The target is a winged helix-turn-helix domain-containing protein from Actinomycetes: MATTDSDDANVSRAGDGVQHEVFVLDATSGPLVFHRAAAQLTRGDREIHLTITEYRLLSALVENAGRVLSRTALLEHVWERGFFGDERIVDVHIRRLRKKLELDPSEPRTLVTVRGLGYRLDVR

The starting design is a 90-residue minibinder: MTREEKKEEIRKIKKKYFKGEYDTDEAIDKIEEALKDIKDKEEIKEIAREIMEEYKDDFNSALMIALMFGYITDDDSVEDAFMKKHKKYL

Predicted structure:
């Protein structure tokens, strides 16, 4: 059986696979670190609780850091069974996530809106 | 404002939101303003449940209320209870 489609994390760092599961989101603020395998967000030594929805949303954004994800794309990552409701529920989850990620959620620097297109995670 | 006046204001905000007259940030800000003098987070959560019951046949409206109030209270228990009840959407 071919294994070529599953190995980017393994290939990127032999023995360093932990790096692709630990993401510094903002080095200047504690730091702010997402530990994906542990489902844990920390700022310095403090754990910041994520709901399962927030974890899934942040995981999708981190996996695509620097790229814009549409509301539809984000919904597909979070509600895999074809959620058909108002896609603007993503906006509420983004606002909740910003409260946890940003030093000033009203002026987001890490989780940014790309007007007309969606949202992007900008690692700092 | 009385509790019932606050609820009526929130209903008006939600209607404007679903009509597209408010974006999500505006709707949340206006709901927060309507609730600003309530200090007890549990009272705010109960208002959310009362409004959600009015929308029990409208999954999207009830979910949106739960999410906005979860943001306002920094507490996901209302949303969690709603989603547990509707687990086919997880």

The site combines the target's hydrophobic I89 and V92 with basic R88, R95, R96 and K99, acidic D91 and a loop around G85. Nothing here is measured: structures and effects on binding alike are computed. Each variant is compared with the template, the best design so far, from which it is made.

Q: Binder Y71, in helix 4, lies against target R95, R96 and K99, with a hydrogen bond to R95 and a backbone one to K99. Assume Y71E is introduced. Is binding predicted to drop?

A: Yes, it is predicted to drop. Glutamate forms salt bridges with the same residues, but these apparently fail to make up for tyrosine's ring and hydrogen bonds.

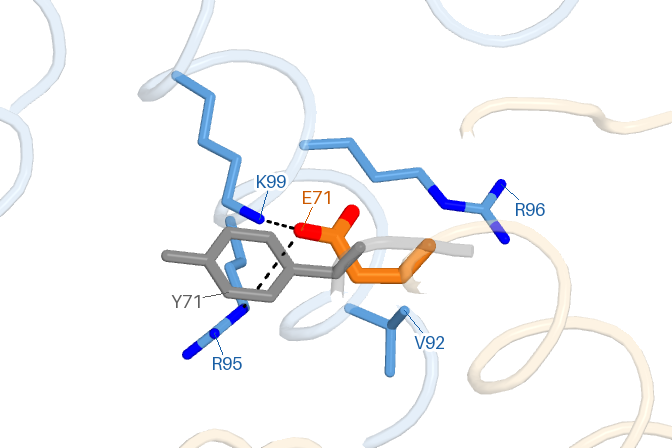
Y71E is shown with the old side chain gray, the new one orange, and target V92, R95, R96 and K99 blue. Here and below, any dashes link polar atoms that lie close in one sampled model; the text counts only contacts that most of the models share.

Q: Y71R replaces the same tyrosine on that basic patch. What is the consequence for binding?

A: Greatly reduced binding is predicted. No reliable bound arrangement emerges, plausibly because the positive patch repels arginine.

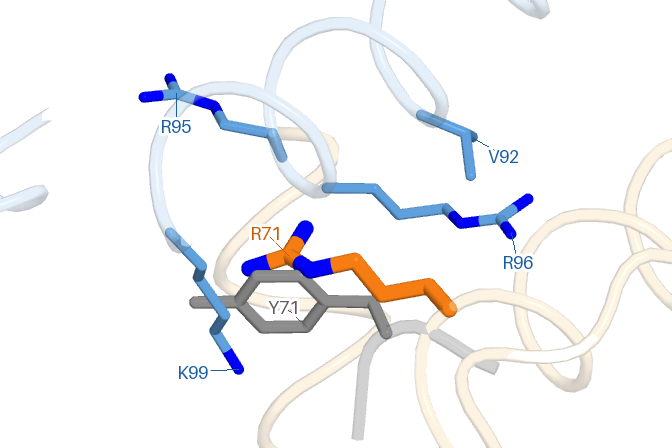
Y71R is shown with target V92, R95, R96 and K99.

Q: Binder I10 and R11, in helix 1, and terminal L90 make no lasting target contact. Is binding diminished in the I10V, R11M, L90Q variant?

A: No, predicted binding is about the same. The replacements also form no stable contacts, and none is kept.

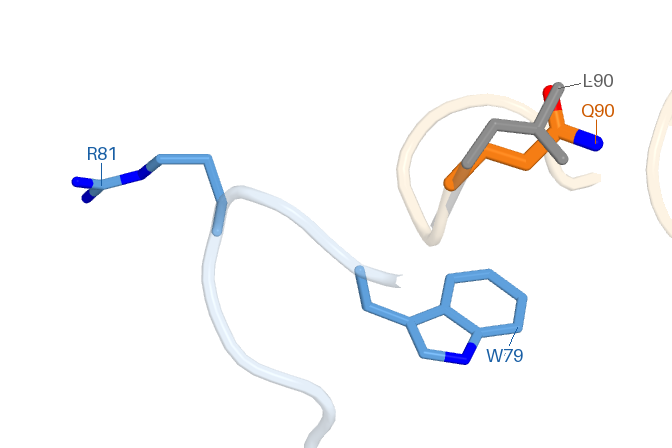
L90Q is shown with target W79 and R81.

Q: Assume Y71W replaces the tyrosine that hydrogen-bonds to target R95 and K99. Is binding predicted to drop?

A: Yes, it is predicted to drop sharply. Tryptophan still rests on the basic patch but makes neither hydrogen bond, suggesting that aromatic packing alone is insufficient.

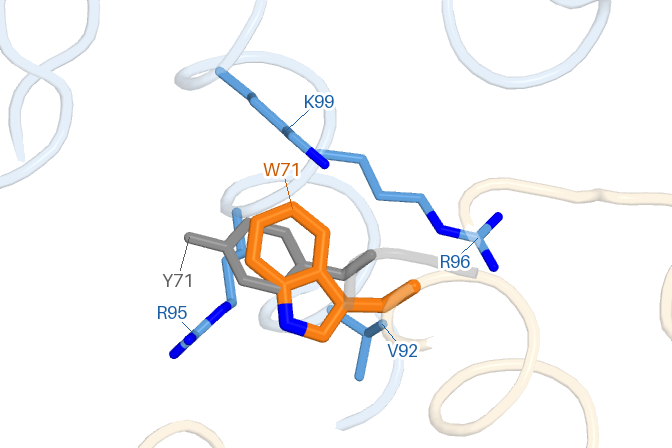
Y71W appears beside target V92, R95, R96 and K99.

Q: Binder M68, in helix 4, only grazes target V92. What does M68D mean for binding?

A: Reduced binding is predicted. Aspartate also grazes V92, while binder N60 loses contact with target G85. A charge is probably costly in these hydrophobic surroundings.

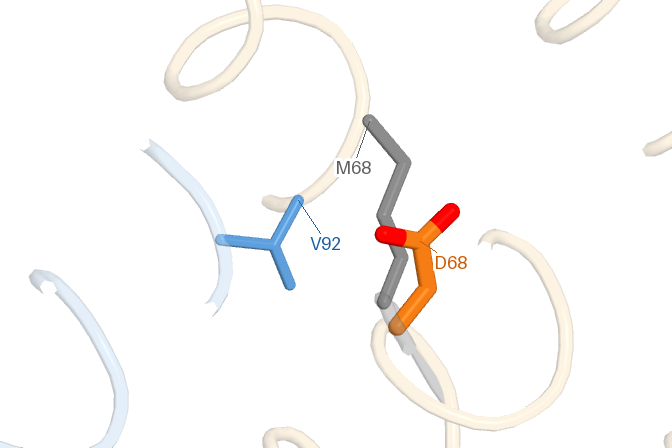
M68D is shown with target V92.

Q: Binder E54, in helix 3, has no persistent target contact. Is binding diminished in the E54V variant?

A: No, predicted binding is enhanced, and this variant becomes the template. Valine also stays off the interface. Elsewhere, binder Y17 and Y22 gain hydrogen bonds with target R88, and binder F18 meets target D86, while binder D25 and D29 lose polar links to target R95. Any benefit seems indirect; the contacts do not establish its cause.

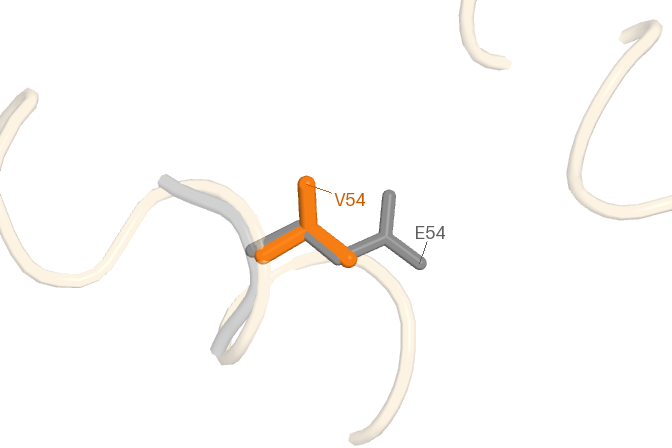
E54V is shown with the old binder laid onto the new pose and no target residue close enough to draw.

Q: Binder L67, in helix 4, sits against target I89, V92 and H93. Assume L67A is introduced. Is binding predicted to drop?

A: No, it is predicted to rise, and L67A joins E54V in the template. Alanine still touches I89 and V92, and the binder shifts: its T24 hydrogen-bonds to target D91, its D25 gains a backbone hydrogen bond to target R95, and its I28 reaches V92. The recently gained bonds to target R88 disappear. The smaller side chain may let helix 2 settle closer.

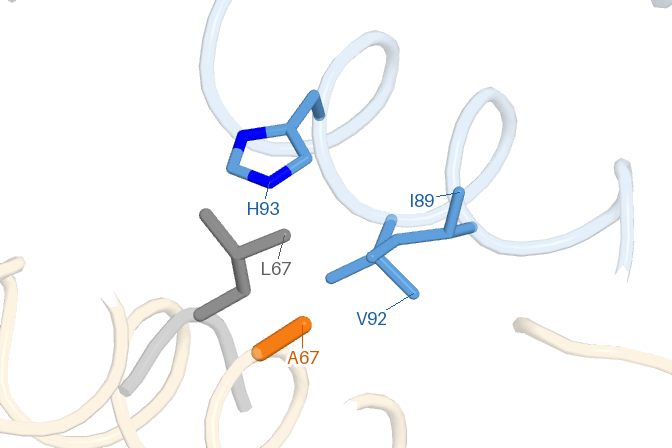
L67A appears beside target I89, V92 and H93.

Q: Binder V54 is off the interface, M64 in helix 4 contacts target D86, R88 and I89, and binder E79 in helix 5 hydrogen-bonds to target H93. What follows from combining V54D, M64V and E79F?

A: Much weaker binding is predicted. Binder V64 only brushes I89, although binder F79 lies against target W79 and H93. Losing methionine's reach may hurt, as may restoring an acid at position 54, but the effects cannot be separated.

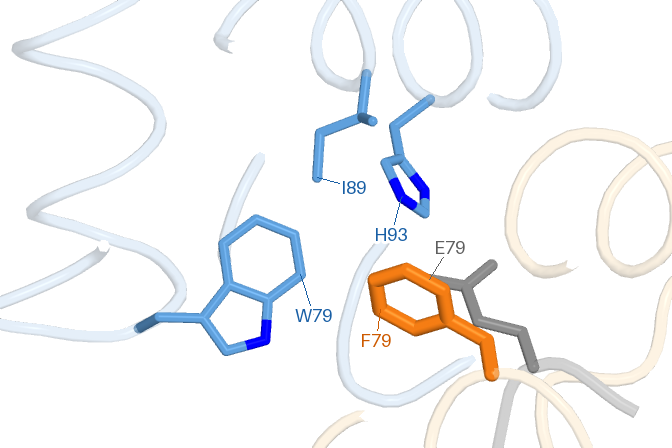
E79F is shown with target W79, I89 and H93.

Q: Binder K14, in helix 1, makes no regular target contact. Is binding diminished in the K14R variant?

A: No, predicted binding is essentially undiminished, and the template stands. Arginine preserves the charge and also stays clear of the target. Binder L90 gains contact with target F83, without evident benefit.

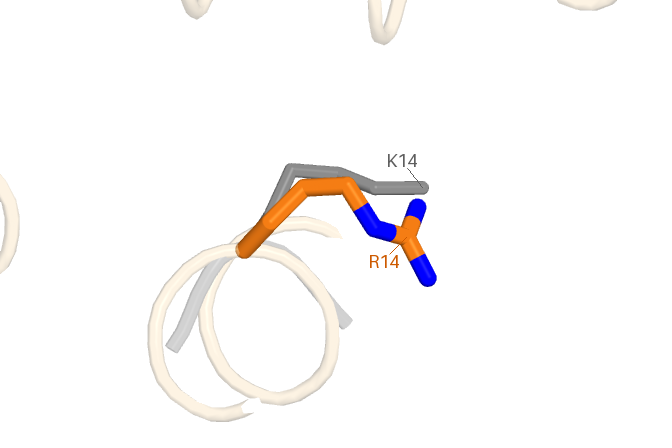
K14R is shown with no target residue near enough to draw.

Q: Binder D25, in helix 2, holds target R95 through a salt bridge and a backbone hydrogen bond. Assume D25N is introduced. Is binding predicted to drop?

A: Yes, a large drop is predicted. Asparagine touches and hydrogen-bonds to R95, but the salt bridge is gone, and binder F59 leaves target F83. Since the side chains are similar in size, the negative charge is probably what matters.

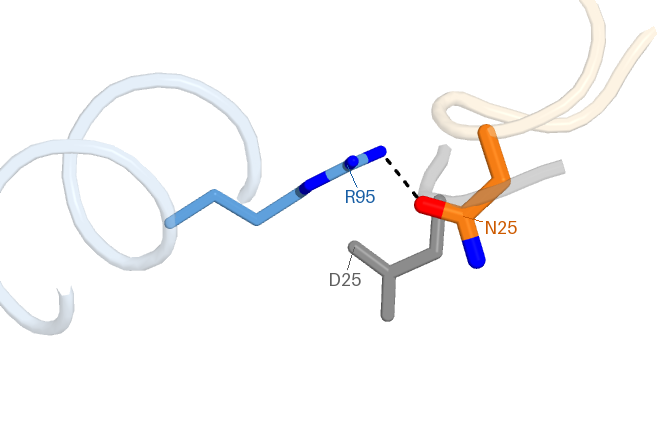
D25N appears beside target R95.

Q: Binder I10 has no lasting contact with the target. What is the consequence of I10V alone?

A: Predicted binding is about the same, and the mutation is not kept. Valine likewise stays off the interface. Binder D74 gains a salt bridge with target K100 but nears the target's like-charged E54, changes that may offset each other.

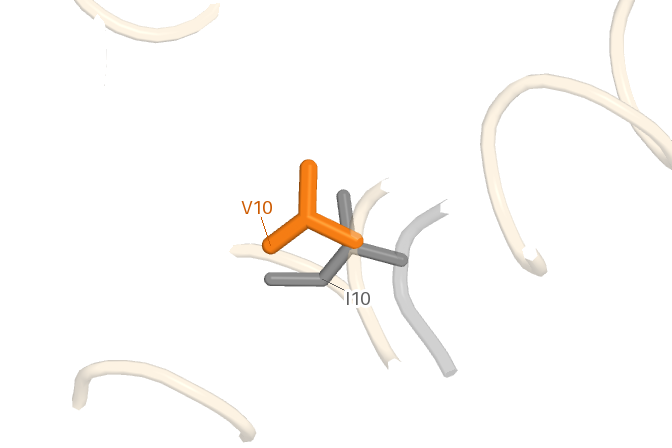
I10V is shown with no target residue in drawing range.

Q: The binder's last residue, L90, has no stable target contact in the template. Is binding diminished by L90Q alone?

A: No, it is predicted to stay about level, and leucine remains. Glutamine merely skims the target from E80 to F83, probably too lightly to matter.

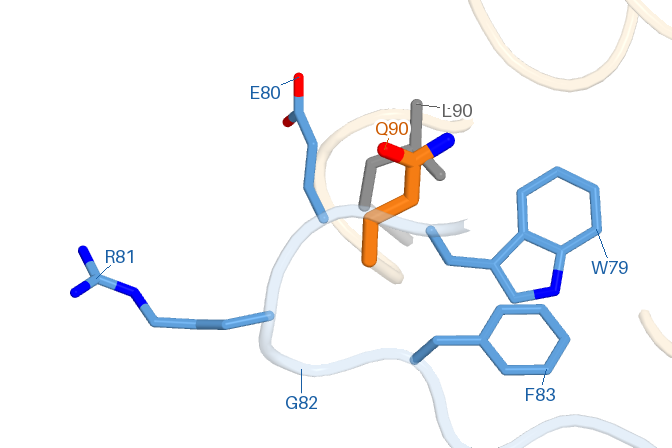
L90Q is shown with target W79, E80, R81, G82 and F83.

Q: Assume M68L replaces the methionine that grazes target V92. Is binding predicted to drop?

A: Yes, it is predicted to drop. Leucine makes fuller contact with V92, but binder I28 loses its own, and binder F59 leaves target F83. Since aspartate also fares worse here, methionine's flexible, unbranched shape may fit better than either replacement.

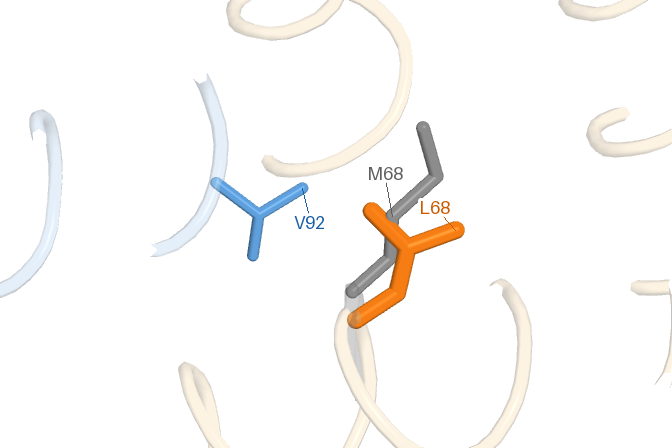
M68L appears beside target V92.

Q: Binder N60, in helix 4, rests on target G85 and hydrogen-bonds to the backbone of target D86. What does N60K mean for binding?

A: Little change is predicted, and asparagine stays. Lysine keeps the G85 contact without the hydrogen bond, suggesting that this bond is dispensable. Binder F59 again leaves target F83, so that loss alone is unlikely to explain the earlier drops.

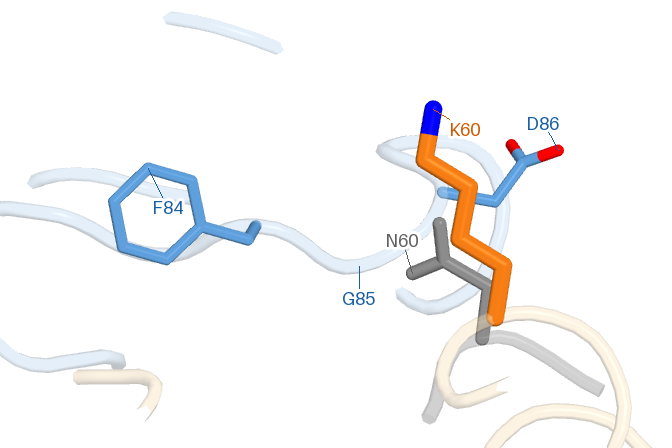
N60K is shown with target F84, G85 and D86.

Q: Binder F18, in helix 1, brushes target D86 and R88; binder loop residue D75 brushes target R96; and binder Y71 covers the basic patch, hydrogen-bonding to target R95. Is binding diminished in the F18D, Y71W, D75H variant?

A: Yes, predicted binding is diminished. Tryptophan again packs without the hydrogen bond, the other new residues remain marginal, and binder D25 loses its backbone bond to R95. Y71W is a likely contributor given its earlier result, though it is not isolated here.

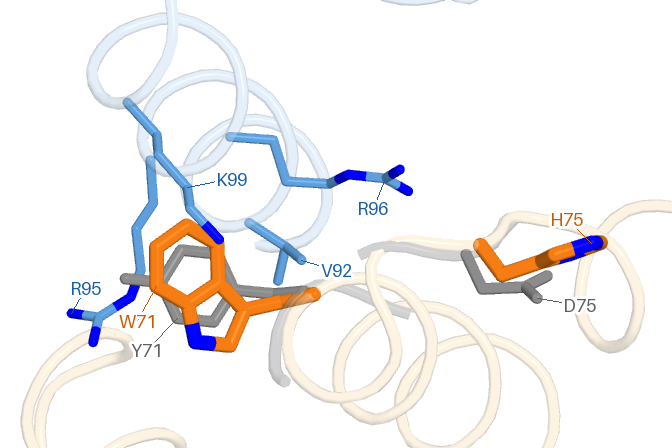
Y71W and D75H are shown with target V92, R95, R96 and K99.

Q: Binder A48, in helix 3, is off the interface; G70, in helix 4, makes a backbone hydrogen bond to target R96; and binder E79 hydrogen-bonds to target H93. Assume A48L, G70A and E79L are introduced. Is binding predicted to drop?

A: No, it is predicted to rise, and all three enter the template. Both hydrogen bonds vanish, and of the new residues only A70 even grazes the target, at R96. Binder Y89 now forms a backbone-to-backbone hydrogen bond with target F84, and binder L90 settles on target F83. Better helix stability or internal packing may position the binder's end, but no single mutation can be credited.

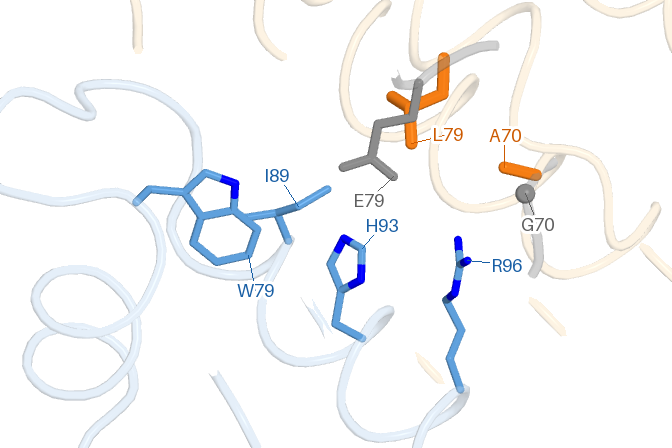
E79L and G70A are shown with target W79, I89, H93 and R96.

Q: Binder Y71 still lies across target R95, R96 and K99, hydrogen-bonding to R95. What is the consequence of Y71M?

A: Greatly reduced binding is predicted. Methionine keeps the packing without the hydrogen bond, and binder Y89 and L90 lose their hold on the target loop. As with tryptophan, packing alone appears inadequate.

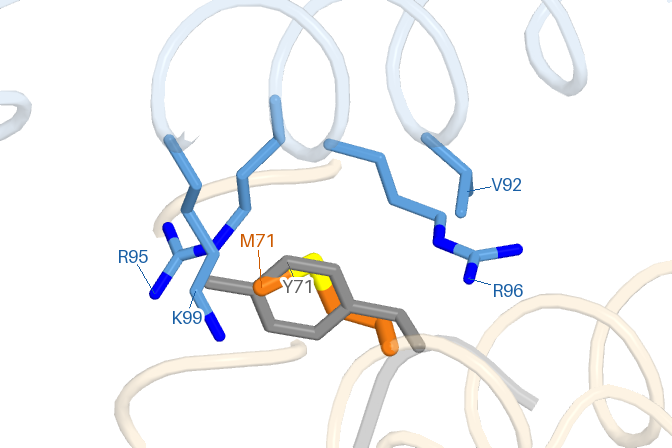
Y71M appears beside target V92, R95, R96 and K99.

Q: Y71D replaces that same tyrosine on the basic patch. Is binding diminished in this variant?

A: No, predicted binding is about the same, and the template keeps tyrosine. Aspartate forms salt bridges with target R95 and K99 and touches target R96, which gains a salt bridge from binder D74. Charge pairing may compensate for the lost tyrosine. Glutamate fares worse on an earlier template, so the difference could reflect either side-chain length or surroundings.

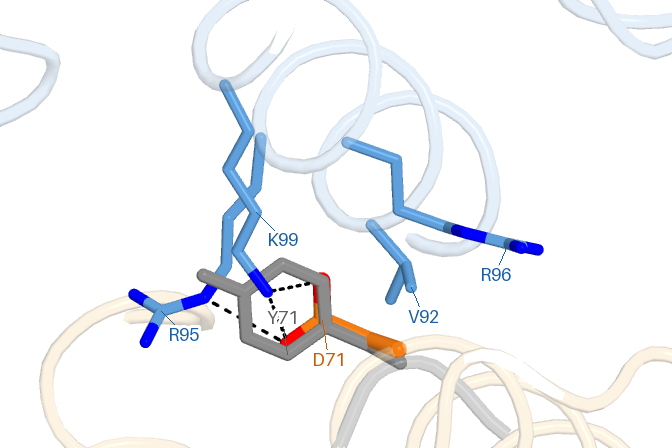
Y71D is shown with target V92, R95, R96 and K99.

The best design carries A48L, E54V, L67A, G70A and E79L, has a confidently modelled interface, and is predicted to bind far better than the start: MTREEKKEEIRKIKKKYFKGEYDTDEAIDKIEEALKDIKDKEEIKEILREIMEVYKDDFNSALMIAAMFAYITDDDSVLDAFMKKHKKYL

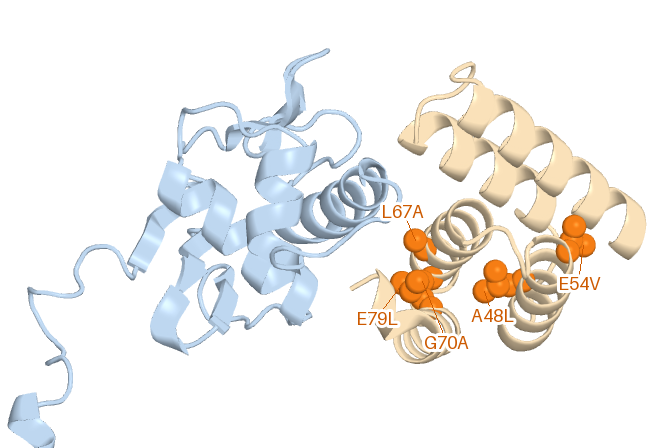
The whole final complex is shown with the target pale blue, the binder pale orange, and side chains that differ from the start as orange spheres.

The predictions favor a binder that meets the target's basic residues with acids and hydrogen bonds. Binder D25, D29 and E32 pair with target R95, and binder D76 with target R96; of these only D25 is tested, and its charge appears important. Binder Y17 and T24 hydrogen-bond to target R88 and D91, respectively. At binder position 71, tyrosine is favored, with aspartate comparable in the final template.

Around target I89 and V92, the predictions favor hydrophobic side chains that fit without crowding: binder I28, L63 and M64, a small alanine at 67, and methionine at 68. Binder F59, N60, Y89 and L90 line the target loop from F83 to D86, though position 60 tolerates lysine. E54V and the combination of A48L, G70A and E79L are favored despite little direct contact. The changes to avoid, by these predictions, are neutralising binder D25, placing aspartate or leucine at 68, and placing glutamate or especially arginine, tryptophan or methionine at 71.